# Minibinder substitutions against 7,8-dihydroneopterin aldolase

The target is 7,8-dihydroneopterin aldolase from a Flavobacteriales bacterium.

Target sequence: MGKVTVERVRNFEYHGCMPVEEKVGTWFETTVSVEGDLSKAAASDNIHDAINYVDLTDIVNEQMAIRSNLIEHVAQRIIDTIRAKYPELTSIAVSVKKLNAPVKGEVGSVGVEMEWIKS

Starting binder: GVEVFELTKEQADIFSLYEKYITENYKGVKVTYDENGRTVKIEADLADDLDRKIFESLKAYIEILQQ

The two are predicted to dock like this:
């Protein structure tokens, strides 16, 4: 078993419930970590046997581009999409962090960490 | 594209907190202030999707501040 991690994928987006967030965006950082059997790809050196971190990054970029009210909804979409593409994984962990500018009334950041573990 | 805005001192101070945070580690959008810090010029190549998104966000924030 092994782990593939894509760290701090950066997106400028408009996620949030507040009306102002529909027009004024901010940076988000997303980290994805998946667990699965890496031994076949390690032995074959064949991309078709691998959990391709470029594909994970593409999934993050695609899902982050779909505006949502809740960042946990975005995180769940990322998990669901990865599960569909890589059904042999044993776990998926997703962290989505919204990075707020230091303006009056804003917290510095808010984030969610969500996971799926194969039962 | 290029947009120029005239802000009050208070508006420019508030805008600069957001703008500098957004552009701190991103080079696709250029924001410049005149010597008084009140005339703000925003420049971006609007053919790039990310540059355009940030440009429109900066513009939208100024418009909200000016209401």
């Amino acid at each position: 078993m092994g782990k593939v991690t894509v760290e701090r994928v950066r997106n400028f987006e408009y996620h949030g419930c507040m009306p102002v967030e529909e027009k004024v965006g901010t940076w988000f950082e997303t980290t994805v970590s998946v667990e699965g059997d890496l031994s076949k790809a390690a032995a074959s050196d064949n991309i078709h046997d691998a959990i391709n971190y470029v594909d994970l990054t593409d999934i993050v970029n695609e899902q982050m581009a779909i505006r949502s009210n809740l960042i946990e909804h975005v995180a769940q979409r990322i998990i669901d999409t990865i599960r569909a593409k890589y059904p042999e994984l044993t776990s998926i962990a997703v962290s989505v962090k919204k990075l707020n500018a230091p303006v009056k009334g804003e917290v510095g950041s808010v984030g969610v960490e969500m996971e799926w573990i194969k039962s | 594209g290029v947009e120029v805005f005239e802000l009050t001192k208070e508006q420019a101070d508030i805008f600069s907190l957001y703008e500098k945070y957004i552009t701190e580690n991103y080079k696709g959008v250029k924001v410049t202030y005149d010597e008084n810090g009140r005339t703000v010029k925003i420049e971006a190549d609007l053919a790039d999707d990310l540059d355009r998104k940030i440009f429109e966000s900066l513009k939208a924030y100024i418009e909200i501040l000016q209401q």

All structures and outcomes here are computed predictions, not measurements.

## L to F at position 17

Relative to the starting parent, this substitution makes the predicted interaction neither stronger nor weaker. Binder L17, in the first helix, only grazes target A101 and P102, while the larger F rests against P102. The extra contact brings no clear benefit, so L stays.

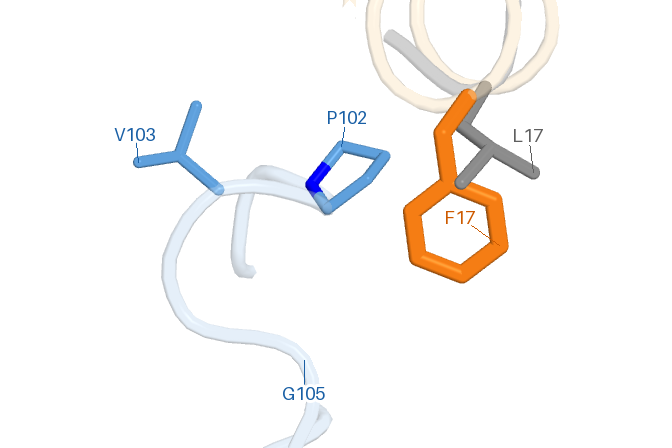
L to F at position 17 beside target P102, V103 and G105, with the old side chain gray, the new one orange and target residues blue. Dashes in these pictures mark polar contacts in a single prediction; the discussion ignores those that don't recur across predictions.

## Y to K at position 21, S to K at 57, Y to D at 61

This variant looks like a major downgrade in predicted binding, with no reliable placement on the target. In the parent, binder Y21 covers the target stretch from L99 to P102. On the second helix, S57 lies against target F12 and hydrogen bonds to the G25 backbone, and Y61 covers target V24. Putting charges against these largely nonpolar surfaces is probably costly, though the three effects cannot be separated.

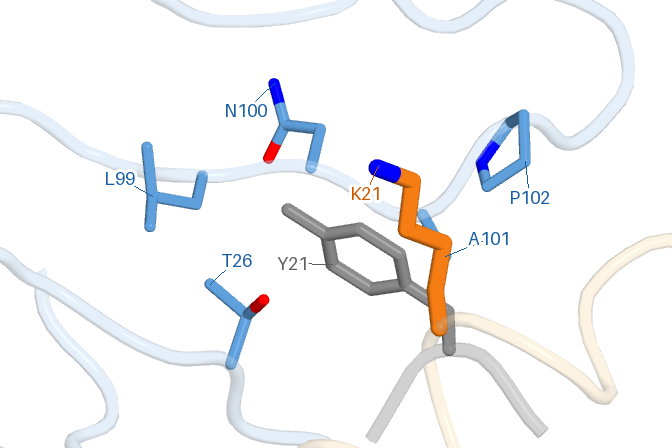
Y to K at position 21, with the variant laid onto the parent's pose, near target T26 and L99 to P102.

## Y to H at position 21, I to K at 22, I to V at 54

The variant is predicted to bind far less tightly than the parent, and its pose is uncertain. Binder I22 normally touches target F12 and T26 and makes a backbone hydrogen bond with W27, while I54 sits against target F12 and W27. A charge and a shorter side chain may both leave those rings poorly covered, and H21 offers less hydrophobic surface than Y. No single substitution can be blamed.

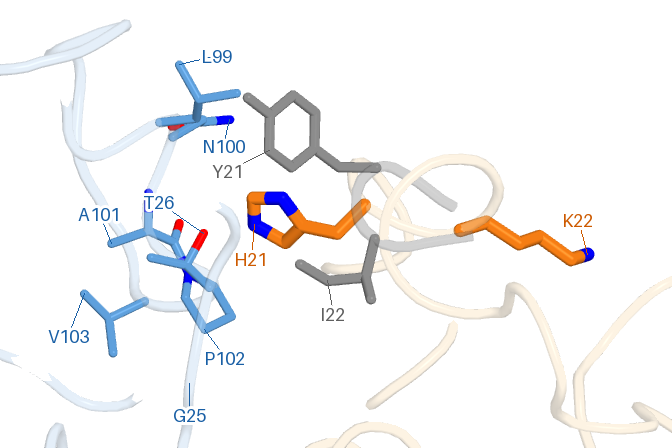
Y to H at position 21 and I to K at 22, near target G25, T26 and L99 to V103.

## A to L at position 60

The predicted outcome is a large loss of affinity. Binder A60, in the second helix, touches target K23, and L reaches both K23 and V24. Elsewhere, however, binder Y21 loses target P102, and binder K53 loses its backbone hydrogen bond with target Y14. The bulkier side chain may be propping the binder away from its better fit.

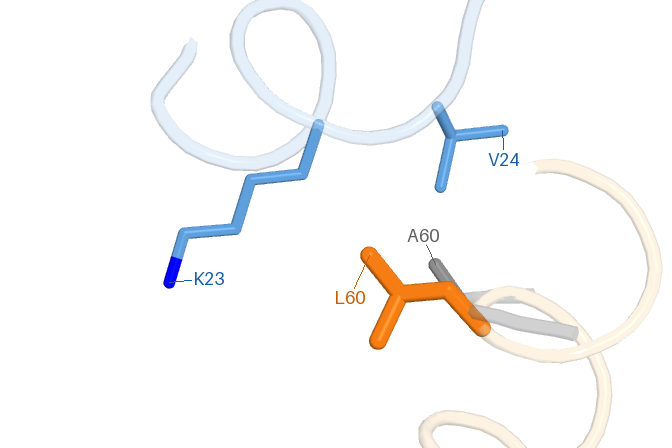
A to L at position 60 beside target K23 and V24.

## I to L at position 22

With L in place, modelled binding falls. It keeps the contact with target F12 and the backbone hydrogen bond with W27 but loses T26, while binder L50 picks up target F12. Since I and L are isomers of similar hydrophobicity, the position of the branch probably matters here.

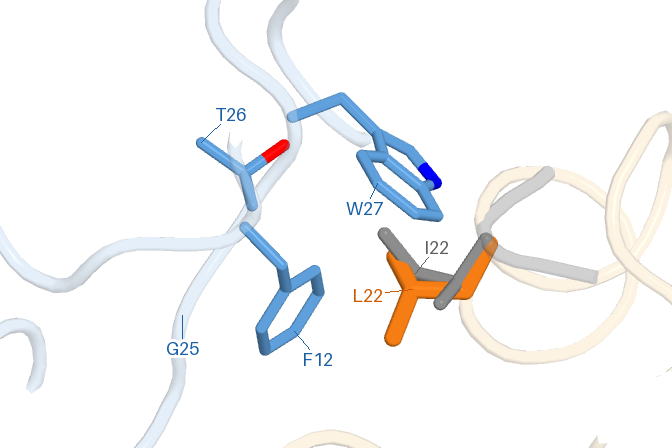
I to L at position 22 among target F12, G25, T26 and W27.

## Y to R at position 18

This variant's predicted affinity decreases sharply. Binder Y18, in the first helix, lies against target V24 and hydrogen bonds to the G25 backbone, whereas R makes no lasting contact. Binder Y21 also loses target A101 and P102, and I22 loses target T26, although L50 gains target F12. The rigid ring seems to help seat the whole helix in a way that a flexible, charged chain does not.

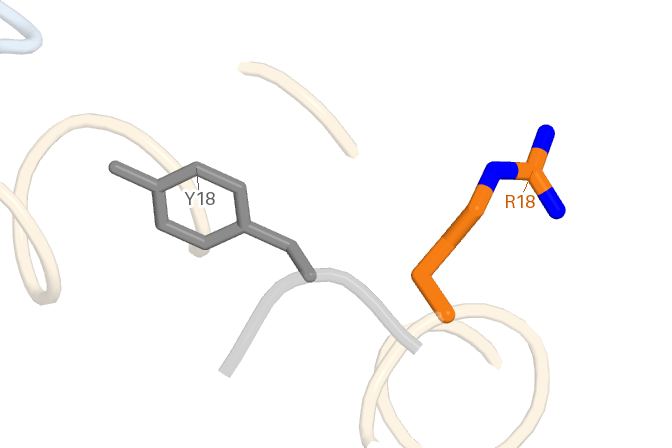
Y to R at position 18, with the old binder laid onto the new pose and no target residue close enough to draw.

## I to V at position 64

This substitution leaves the predicted interaction about as strong as the parent's. Binder I64, late in the second helix, only brushes target V20 and V24, and V brushes V20 alone. Binder L17 gains a contact with target V103. Losing one carbon at so marginal a position seems to matter little, and I stays.

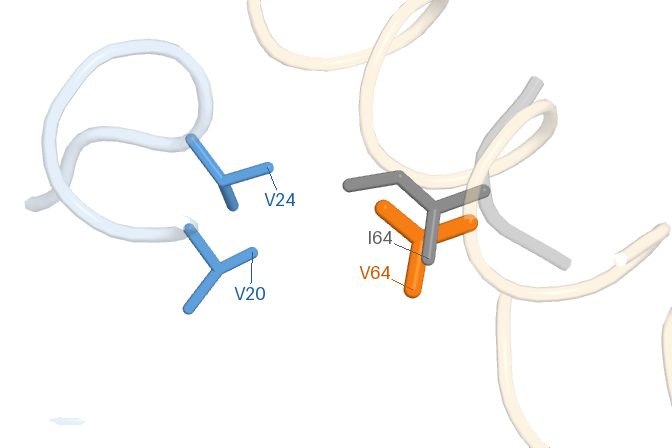
I to V at position 64 near target V20 and V24.

## S to D at position 16, Y to F at 21, A to S at 47

Checked in silico, this combination looks like an upgrade. Binder positions 16 and 47 have no persistent target contact before or after. F21 covers the same target stretch as Y, from L99 to P102, while binder L17 gains target V103 and I22 loses target T26.

Removing a hydroxyl beside a mostly nonpolar surface is a plausible source of the gain, but this variant alone cannot assign the credit. It becomes the parent, with all three substitutions carried forward.

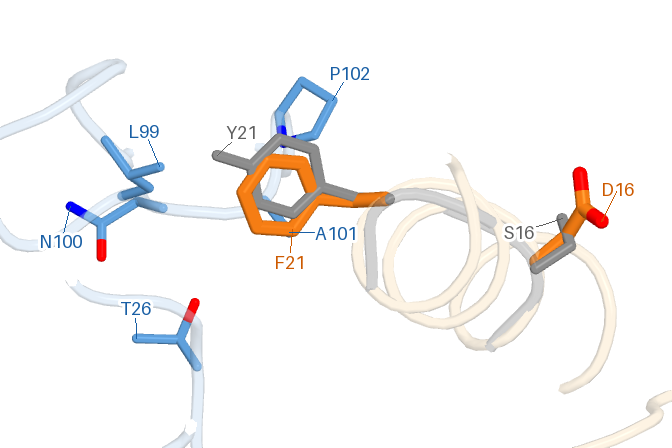
Y to F at position 21 and S to D at 16, with target T26 and L99 to P102.

## Y to F at position 18, F to M at 21, Y to L at 26

This variant is expected to bind much less tightly than the new parent and has no dependable pose. F18 lacks the hydroxyl that would hydrogen bond to the target G25 backbone. M21 replaces the ring over target L99 to P102, and L26 replaces a loop residue lying against target W27. The missing hydroxyl is a reasonable suspect, but it is not tested alone.

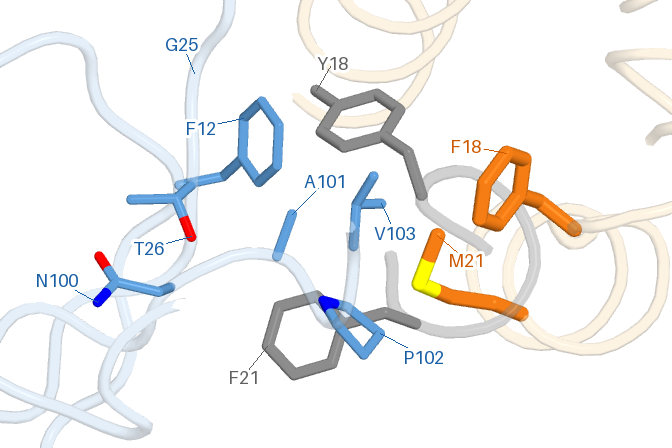
F to M at position 21 and Y to F at 18, near target F12, G25, T26 and N100 to V103.

## F to M at position 21

On its own, this substitution gives essentially no change in predicted affinity. M keeps target L99 and N100 but gives up A101 and P102. Binder I22 regains target T26, and L17 loses target V103. A ring is apparently optional here if the side chain is large and nonpolar, and M21 alone does not account for the previous result. The parent keeps F.

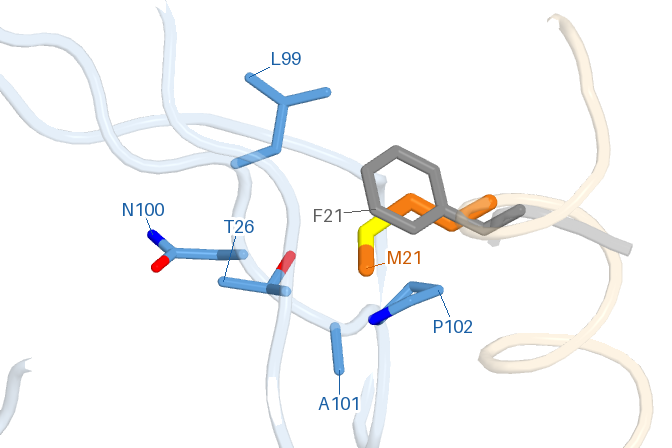
F to M at position 21 beside target T26 and L99 to P102.

## I to V at position 22

With V in place, computed binding falls steeply. Binder I22 has a contact with target F12 and a backbone hydrogen bond with W27, and V holds neither. Binder L17 loses target V103, while I64 settles onto target V20. V is branched like I but one carbon shorter, so taken with the L variant, this suggests that the site needs both reach and shape.

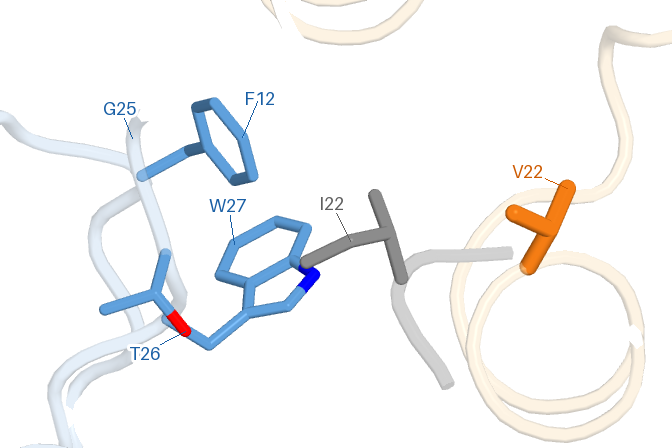
I to V at position 22 among target F12, G25, T26 and W27.

## D to Y at position 16

Against the parent, Y makes the modelled interaction neither stronger nor weaker. Neither residue makes sustained contact with the target from this spot on the first helix, which probably explains why such different chemistry is tolerated. D stays.

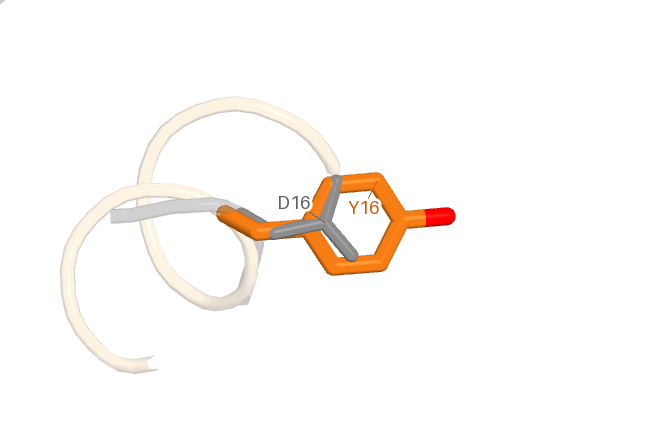
D to Y at position 16, with no target residue close enough to draw.

## Y to F at position 18, F to H at 21, Y to F at 26

The prediction shows a severe downgrade, with no trustworthy binding pose. Binder position 18 again loses the hydroxyl for the target G25 backbone, position 21 becomes more polar beside target L99 to P102, and position 26 loses a hydroxyl near target W27. Keeping three aromatic rings is apparently not enough, though the individual costs are unknown.

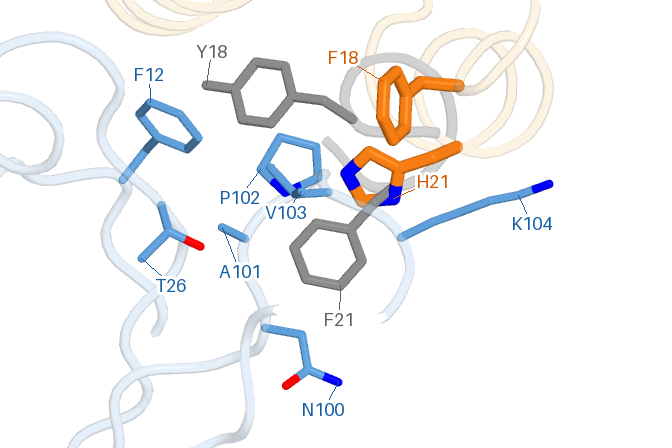
F to H at position 21 and Y to F at 18, near target F12, T26 and N100 to K104.

## Y to N at position 18, K to M at 53, Y to H at 61

This variant is predicted to bind far more weakly than the parent and cannot be placed with confidence. Binder K53, in the second helix, lies against target F12, forms a salt bridge with E13 and makes hydrogen bonds involving the backbone at F12 and Y14. M cannot form that salt bridge. N18 and H61 also replace both tyrosines touching target V24 with smaller polar residues, so any of the three could contribute.

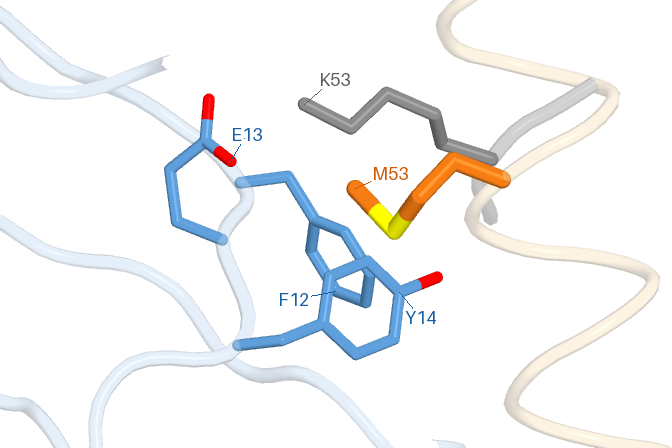
K to M at position 53, with the variant laid onto the parent's pose, beside target F12, E13 and Y14.

## Y to N at position 26

The predicted outcome is a gain of affinity. Binder Y26 rests against target W27, whereas N hardly reaches it, and binder I22 recovers target T26. Less direct contact is an unexpected route to improvement. Perhaps the smaller loop residue lets the end of the first helix settle better, but the contacts do not establish that. This variant becomes the parent.

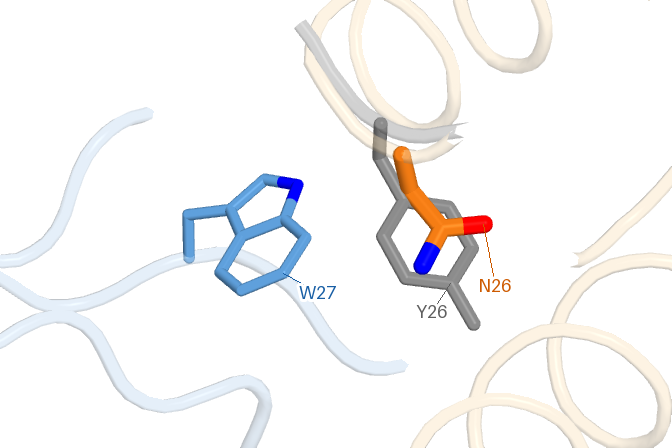
Y to N at position 26 beside target W27.

## F to Y at position 21

With Y restored, predicted binding falls. Both rings cover target L99 to P102. Binder L17 loses target V103, but that also happens with M21 at no clear cost. A likelier explanation is that the hydroxyl is unfavorable in a site that suits nonpolar F and M. This supports a role for F21 in the earlier three-substitution gain, and F stays.

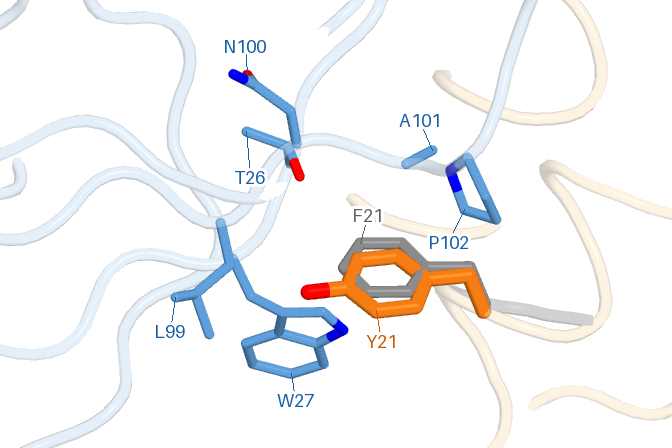
F to Y at position 21 near target T26, W27 and L99 to P102.

## Y to E at position 61

The variant's computed affinity decreases drastically, and no convincing pose remains. Binder Y61 covers target V24, a nonpolar side chain that offers a carboxylate nothing to pair with. This substitution isolates position 61 and suggests that D and H may have contributed to the earlier losses too.

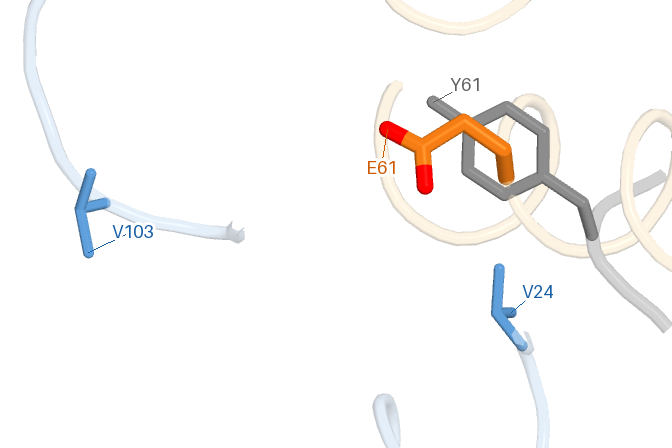
Y to E at position 61 near target V24 and V103.

## L to M at position 50

Relative to the parent, M makes the predicted interaction weaker. Binder L50, in the second helix, now touches both target F12 and W27. M keeps only W27, although binder K53 gains a contact with target Y14. Branched L probably fits against the two rings better than flexible M, so L stays.

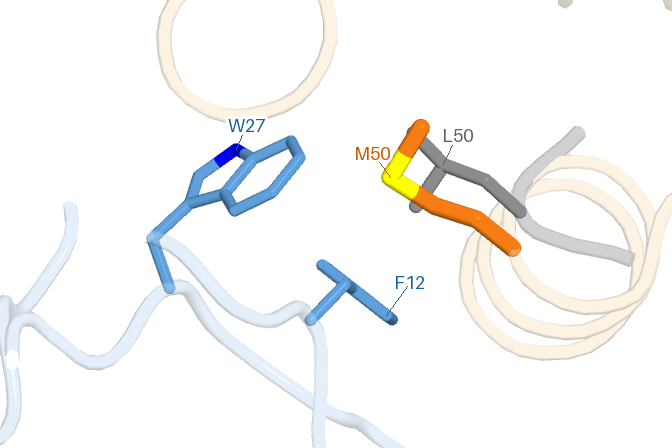
L to M at position 50 beside target F12 and W27.

## The resulting design

The best design overall carries S to D at position 16, Y to F at 21, Y to N at 26 and A to S at 47. It is predicted to bind better than the starting binder, with a confidently modelled interface.

Final sequence: GVEVFELTKEQADIFDLYEKFITENNKGVKVTYDENGRTVKIEADLSDDLDRKIFESLKAYIEILQQ

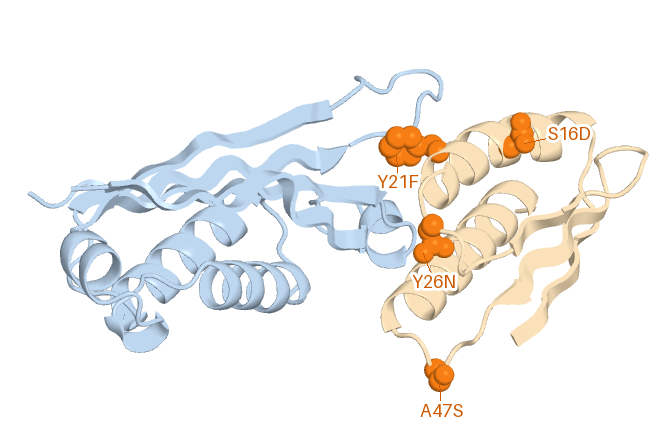
The final complex, with the target pale blue, the binder pale orange and side chains that differ from the start as orange spheres.

## What the predictions favor for this target

The predictions favor closely fitted hydrophobic side chains against target F12 and W27, supplied by binder I22, L50 and I54. Even conservative swaps cost predicted affinity at 22 and 50. At neighboring binder position 26, the smaller N does better than Y.

Against target L99 to P102, binder position 21 favors a large nonpolar residue, F or M, with no hydroxyl. Target V24 is best served by binder Y18 and Y61, and charged replacements at either position are very costly in the models. Binder Y18 and S57 also hydrogen bond to the target G25 backbone, and K53 pairs with target E13. These polar contacts look worth keeping, although 53 and 57, like 54, are only changed in combinations.

Binder positions 16, 17 and 64 tolerate the substitutions tried. The main things to avoid are bulk at position 60 beside target K23, a shorter side chain at 22, and charge on the nonpolar patches.